Biochemist: How does a small helical binder grip a surface that mixes exposed hydrophobic side chains with lysines and arginines? That is the problem posed by this site on a YpoC family protein from Evansella.

The target sequence is: MDRRIVSVPPDFHLEPFYKAGDTAELKEDLHSIKEIWQNGHFLSDIAFIYNKNGPLFTPWDNSEEVSKLAYGLWREEGRPQLEDLFKVRNKTEARPLIIMYTAIYIQVMHWVNRQPVKSLQGVTETVSAFQYAPLNVSDRLQYIISSPNQFHAFITLNELYIESGKKWAVFLMKNK

The starting minibinder is: MRRRRVNVSPRDRALYEDVFRLFAEEFGLSFDDPEDQRRIVELAIEFFGMEDEILDVAEDFFS

This is the structural model for those sequences.
Amino acid sequence: MDRRIVSVPPDFHLEPFYKAGDTAELKEDLHSIKEIWQNGHFLSDIAFIYNKNGPLFTPWDNSEEVSKLAYGLWREEGRPQLEDLFKVRNKTEARPLIIMYTAIYIQVMHWVNRQPVKSLQGVTETVSAFQYAPLNVSDRLQYIISSPNQFHAFITLNELYIESGKKWAVFLMKNK
Amino acid sequence: MRRRRVNVSPRDRALYEDVFRLFAEEFGLSFDDPEDQRRIVELAIEFFGMEDEILDVAEDFFS
């Protein structure tokens, strides 16, 4: 089992995802993007920084497939799990799921433009500059990032996935 | 021949309808042209999968 622990680069120091001193575990034996997403935030993008000259998994080169998987994962697993958790007022368990799916959302917004996430500094502005960005995405993401245990953060995130799923579909099908 | 209908939530129905409008706009397709209707539905199924749900919504939307 091949594992590599790296320091999270300063470009990825943005709470709630990472802070200074954090490490990330890069597991070379993961076989799907779903497994990678479940093992940590921005792992494919961080791995790219550490392995630019070696064999790399580059999900941004398969944007149609990974965007379909991200939307499907949200619809079939993330959204129902969070609905159930908020129904019983379980913010504690909701928080890590909202954080994970927000990281996935940020990744896919970049990957649809065929680029990795290079930095989380100013990321809400970067996301708002993409051609397919939903209306007011900078403020909406900033709210989710600042309050990732709130029911309203879940509602906002769901709106972003719905709006962006439609735009990803159009953008990617038009550029096939 | 009759296809089994499926239960599509109001939220998912609204999503598929919006996608039909967006594909029509971006690809210059007409809701009045049966070939364009088929193209819109094919594009939606290609991206989202969910063939039975999308076909059910399309039957109502284009009728």

Structural biologist: The complexes are modelled, so every structure and binding outcome here is computed, not measured. Residues numbered up to 63 are the binder's, and higher numbers are the target's. The reference is the best design so far, initially the starting one.

Biochemist: The first trial combines E26Y and E53D. Binder E26 touches target V170 and pairs with K174, while E53 pairs with R75. A step backward?

Structural biologist: Yes, predicted binding worsens, and no reliable pose emerges. Tyrosine gives up a charge and aspartate has less reach, so either salt bridge could suffer.

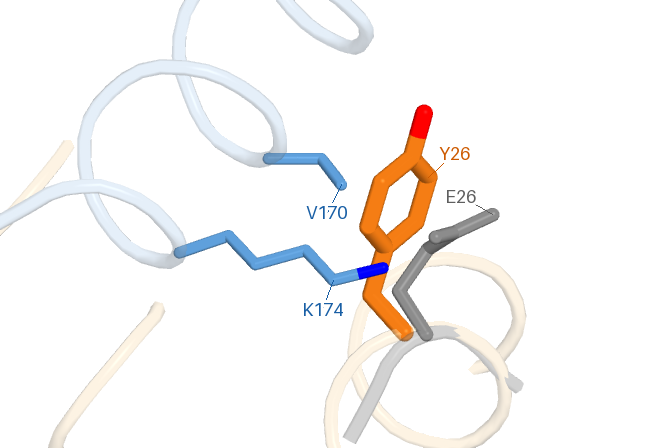
E26Y overlaid on the earlier pose near V170 and K174, with the old side chain gray, the new orange and target residues blue. Only one of the repeated predictions is pictured each time, with dashes for its possible hydrogen bonds; the discussion ignores those that don't recur across predictions.

Biochemist: E26D shortens that glutamate, and F48I replaces a ring lying against target Y71 and A169. How would you classify the variant?

Structural biologist: As affinity-reducing in the prediction, with the placement uncertain. Keeping charge and hydrophobicity may not suffice when reach and shape change.

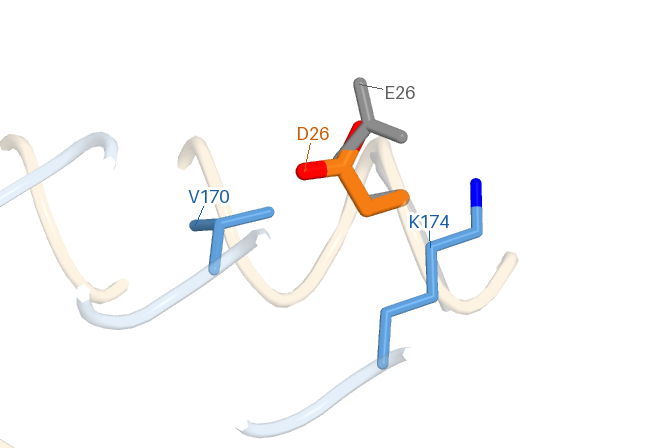
E26D overlaid on the earlier pose near V170 and K174.

Biochemist: Next are D12E and R38E. D12 bridges to target R75 and R79, while R38 has no lasting contact. Upgrade or downgrade?

Structural biologist: A large predicted upgrade, and the new reference. The contacts don't explain it: neither glutamate touches the target steadily, and R75 gains a backbone hydrogen bond with F48 but loses Y16 and E53. A more negative binder may suit this basic site.

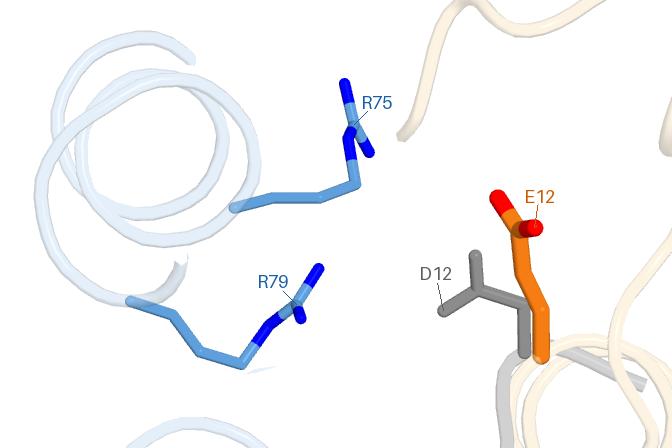
D12E with target R75 and R79.

Biochemist: Evaluate E46N with F48E. E46 pairs with target K176, touches M173, makes a backbone hydrogen bond with K68 and sits near the like-charged E64. F48 contacts Y71, A169 and R75.

Structural biologist: It probably falls far below the reference, with no dependable model of the complex. A salt bridge is forfeited, and a carboxylate likely suits the ring's nonpolar surroundings poorly.

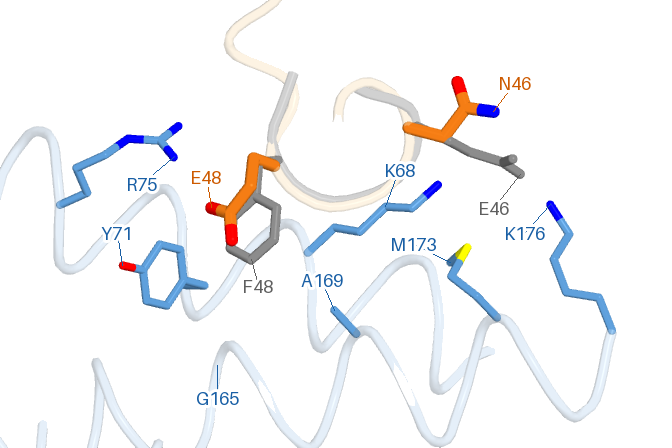
E46N and F48E overlaid on the earlier pose near K68, Y71, A169 and K176.

Biochemist: E46N now comes with F47Q. In helix 2, F47 nestles among target S67, K68, W168, A169 and M173. What happens to the bound state?

Structural biologist: It is predicted to be greatly destabilised, with no clear pose. A polar amide probably cannot replace the ring's broad packing, though E46N may contribute.

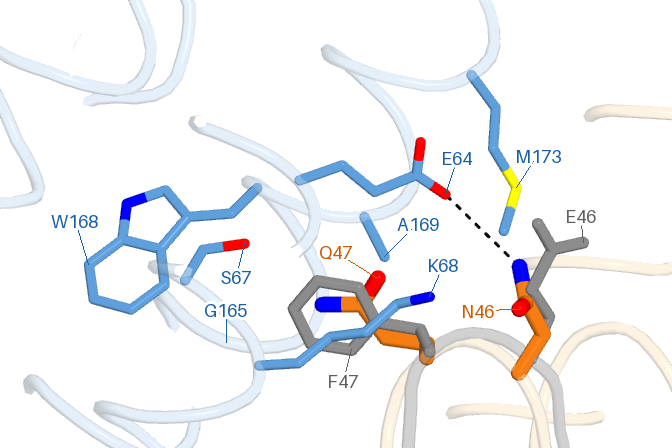
F47Q and E46N near S67, K68, W168 and M173.

Biochemist: F47Y adds a hydroxyl to that ring, alongside F27L, where the phenylalanine rests on target M173 and K174. Tighter or looser?

Structural biologist: Much looser in the model, and the geometry is unresolved. The hydroxyl may be hard to accommodate, but I cannot separate it from the leucine.

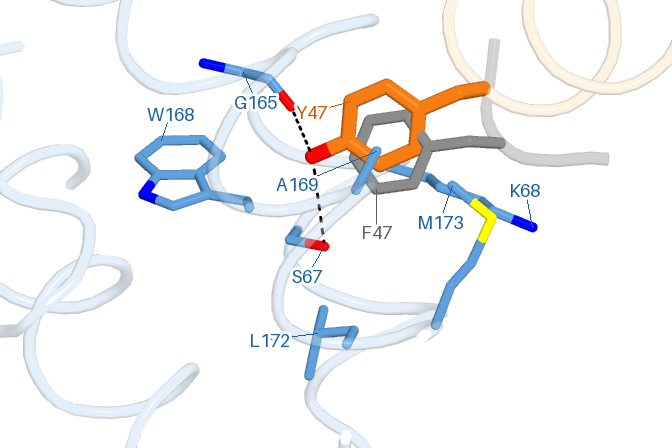
F47Y near W168, A169 and L172.

Biochemist: What about F47L with V19E, which replaces a helix 1 valine touching target K166? Is that a setback?

Structural biologist: Yes, predicted binding is much worse, without a trustworthy pose. Leucine may underfill the ring's space, and any attraction between E19 and K166 apparently fails to compensate.

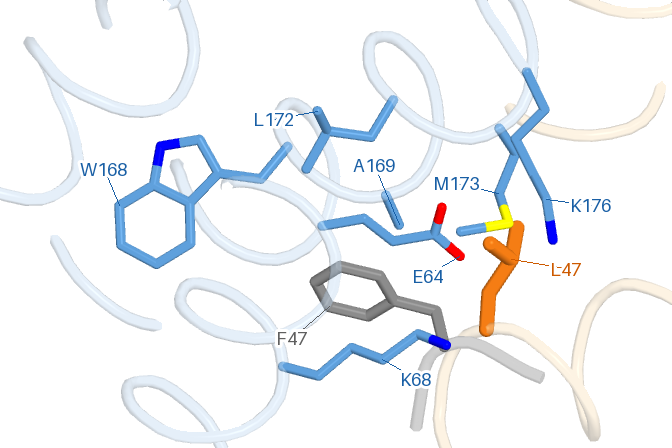
F47L overlaid on the earlier pose near K68, W168 and M173.

Biochemist: Pair F47L instead with E46S, removing the carboxylate that meets target K176. Enhancing, reducing or neutral?

Structural biologist: Strongly affinity-reducing, by prediction, and again the placement is uncertain. The shared leucine is a suspect, although it never appears alone.

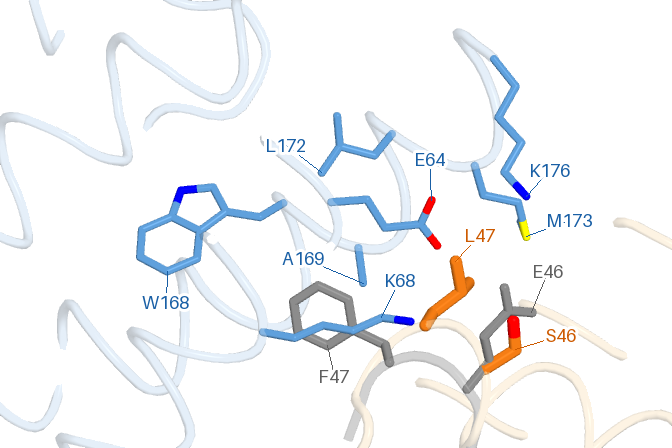
F47L and E46S near K68, W168 and K176.

Biochemist: F47E puts a charge at the same spot, while D18Q neutralises a partner of target K166. Which way does binding go?

Structural biologist: A steep predicted downgrade, with no settled pose. Burying a carboxylate while surrendering a salt bridge is probably costly.

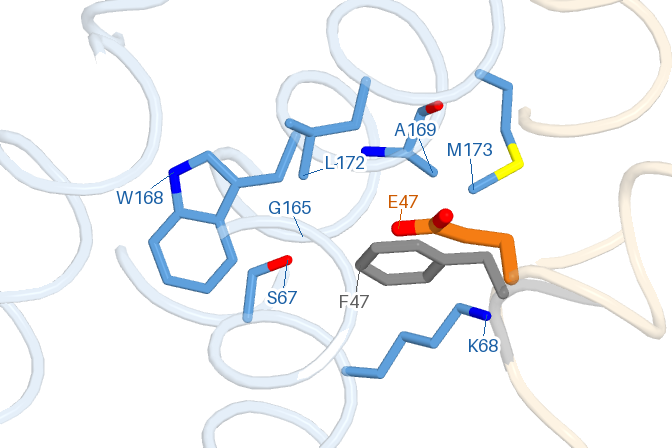
F47E overlaid on the earlier pose near W168, A169 and M173.

Biochemist: L43K changes a leucine touching target M173, and F48Y changes the ring beside Y71 and A169. How does that compare?

Structural biologist: It probably underperforms the reference badly, and the model cannot place it reliably. Both mutations add polarity to hydrophobic contacts, which may be the trouble.

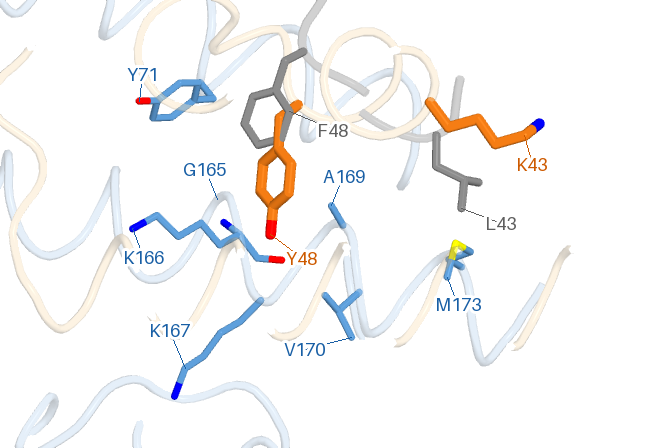
F48Y and L43K near Y71, A169 and M173.

Biochemist: Now L15F and M50F. In the reference, L15 in helix 1 touches only target K166, and M50, in a loop, touches R75. What is the impact on the bound state?

Structural biologist: It is predicted to be stabilised, and both mutations carry forward. F15 reaches Y71, I162 and K166, while F50 lies against R75 and E76. The rings plausibly cover more surface. E12 also pairs with R75 and R79, though E26 loses its bridge to K174.

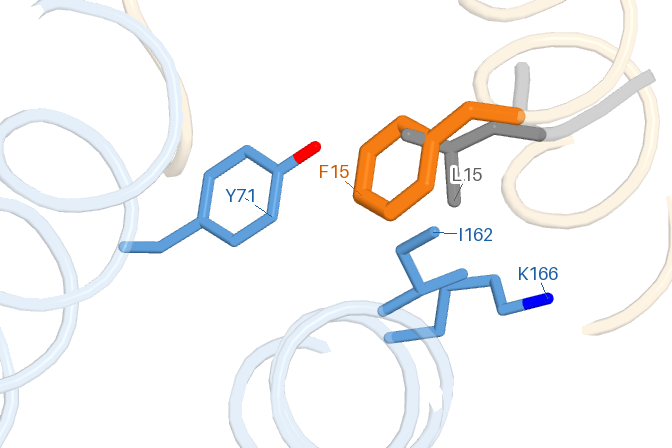
L15F with target Y71, I162 and K166.

Biochemist: F15Q replaces that new ring, and E26A trims a residue touching target V170, with a backbone hydrogen bond to K174. Does the complex tighten or loosen?

Structural biologist: The modelled complex loosens sharply, leaving no convincing pose. Both mutations probably sacrifice packing along helix 1.

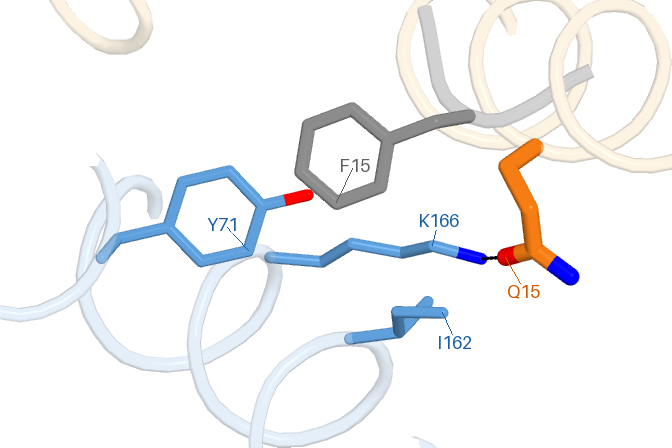
F15Q near Y71, I162 and K166.

Biochemist: Take F27M with E35A. F27 rests on target M173 and K174, and E35 has no persistent contact. Does the binder lose ground?

Structural biologist: No, it is a predicted step forward and becomes the reference. M27 touches only M173, A35 stays off the interface, and E26 regains its bridge to K174. Flexible methionine may leave that lysine room, though E35A could also matter.

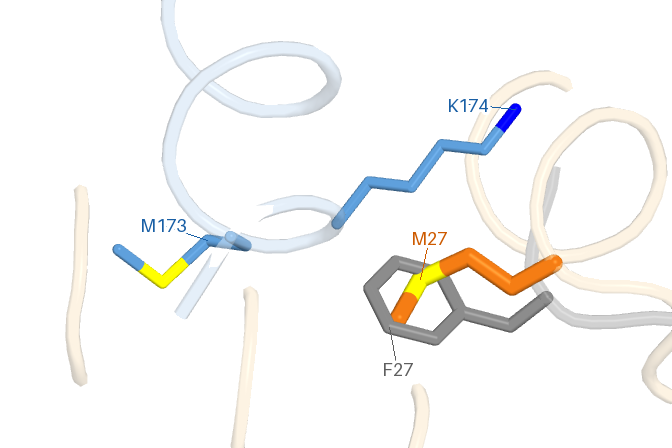
F27M with target M173 and K174.

Biochemist: How would you class L22I with E53L? L22 lies against target K166 and V170, and E53, in helix 3, again pairs with R75.

Structural biologist: Predicted affinity drops greatly, and the pose is undetermined. Leucine cannot form the salt bridge, and isoleucine's branching near the backbone may fit the helix poorly.

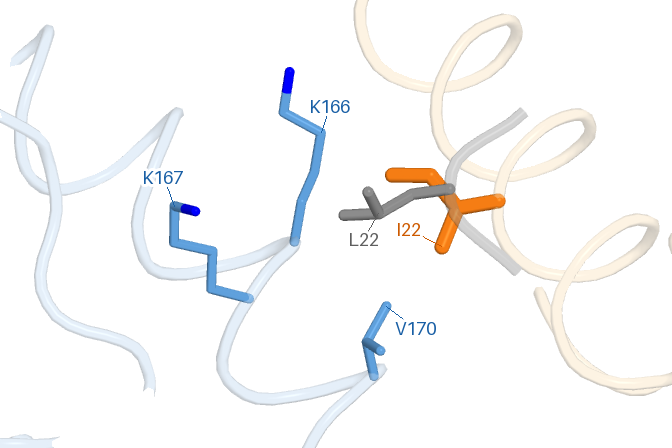
L22I near K166, K167 and V170.

Biochemist: Y16S and F48S swap two rings for serines. Y16 hydrogen-bonds to target R75, and F48 covers Y71, G165 and A169. Upgrade or downgrade?

Structural biologist: A major predicted downgrade. S16 has no stable contact, and S48 only grazes K68 and A169. A few contacts appear elsewhere, but serine seems too small for either role.

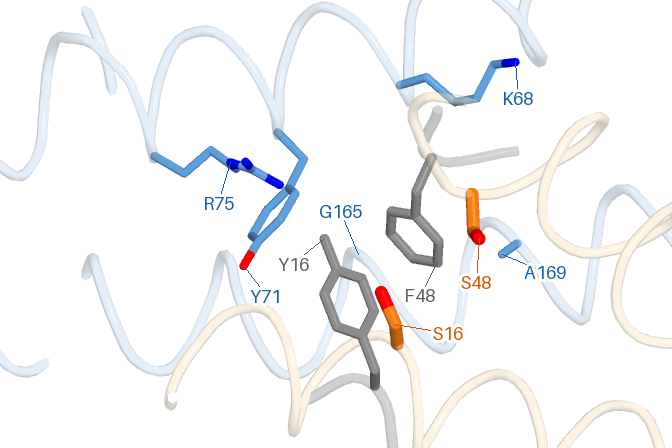
F48S and Y16S near K68, Y71, R75 and A169.

Biochemist: F15W and L22F enlarge two side chains. F15 touches target Y71, I162 and K166, and L22 touches K166 and V170. Your evaluation?

Structural biologist: It probably trails the reference by far. W15 hydrogen-bonds to the I162 backbone and F22 adds K167, but W15, D18 and V19 all lose K166. The extra bulk may displace that lysine.

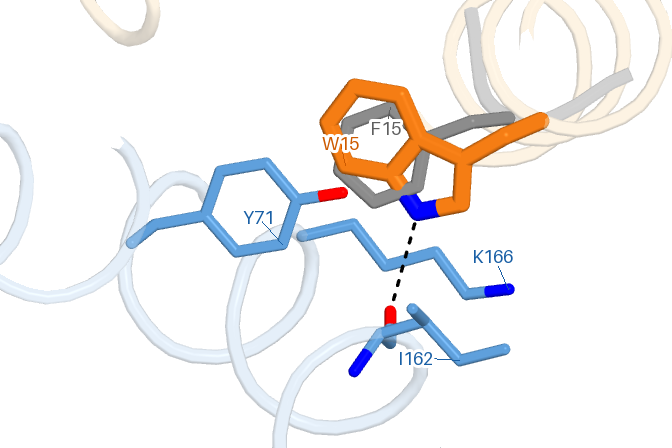
F15W with target Y71, I162 and K166.

Biochemist: E12K reverses the charge paired with target R75 and R79, and F15I removes the ring beside Y71. How does the bound state respond?

Structural biologist: It is heavily destabilised in the prediction, with no firm placement. The arginines likely repel lysine, and isoleucine may cover less surface.

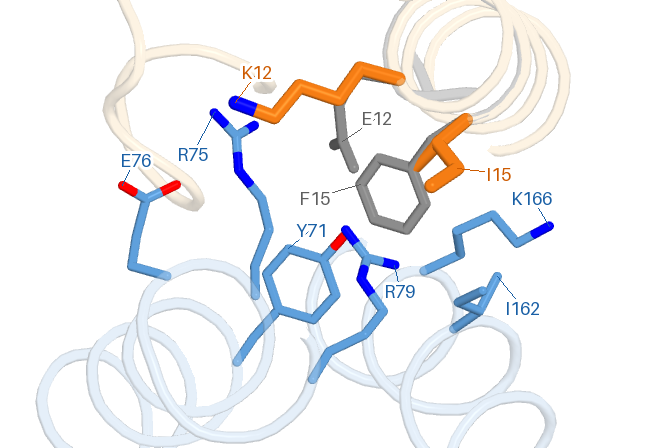
F15I and E12K overlaid on the earlier pose near Y71, R75 and R79.

Biochemist: F23V shrinks a ring touching target A169, V170 and M173, while E26Y replaces the partner of K174. Tighter or looser?

Structural biologist: Far looser as computed, with the pose in doubt. Valine probably leaves a gap, and tyrosine cannot supply the charge.

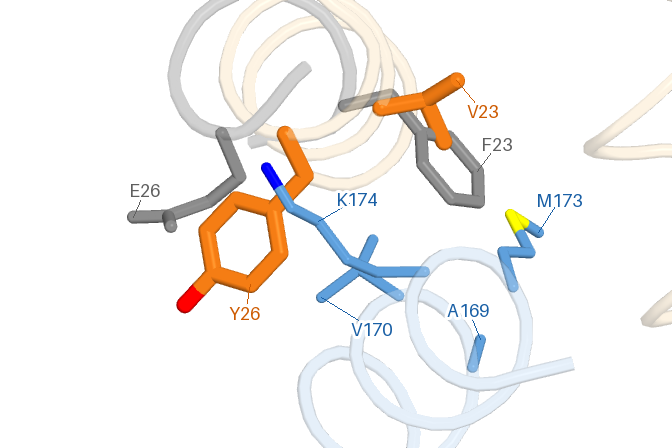
E26Y and F23V near A169, V170, M173 and K174.

Biochemist: Which design comes out best overall?

Structural biologist: The one carrying D12E, L15F, F27M, E35A, R38E and M50F. It is predicted to bind far better than the start, with a confidently modelled interface.

Its sequence is: MRRRRVNVSPRERAFYEDVFRLFAEEMGLSFDDPADQERIVELAIEFFGFEDEILDVAEDFFS

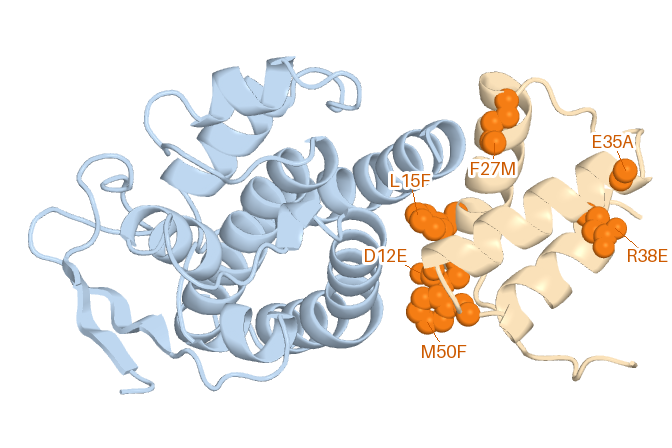
The final complex, with the target pale blue, the binder pale orange and side chains that differ from the start as orange spheres.

Biochemist: So what does this target want from a binder?

Structural biologist: The predictions favor a hydrophobic centre edged with acids. Binder F23, F47 and F48 cover the patch around target A169, F15 reaches Y71 and I162, and F50 lies on R75 and E76. V19, L22, M27 and L43 add aliphatic packing. Around them, E12 and E53 meet the arginines, D18 meets K166, E26 meets K174 and E46 meets K176, while Y16 hydrogen-bonds to R75 and R11 pairs with E83.

Because mutations come in pairs, individual assignments remain inferences. Still, the predictions argue against shrinking the central phenylalanines or making them polar, especially F47, against stripping or reversing the acidic contacts, and against crowding target K166 with larger rings.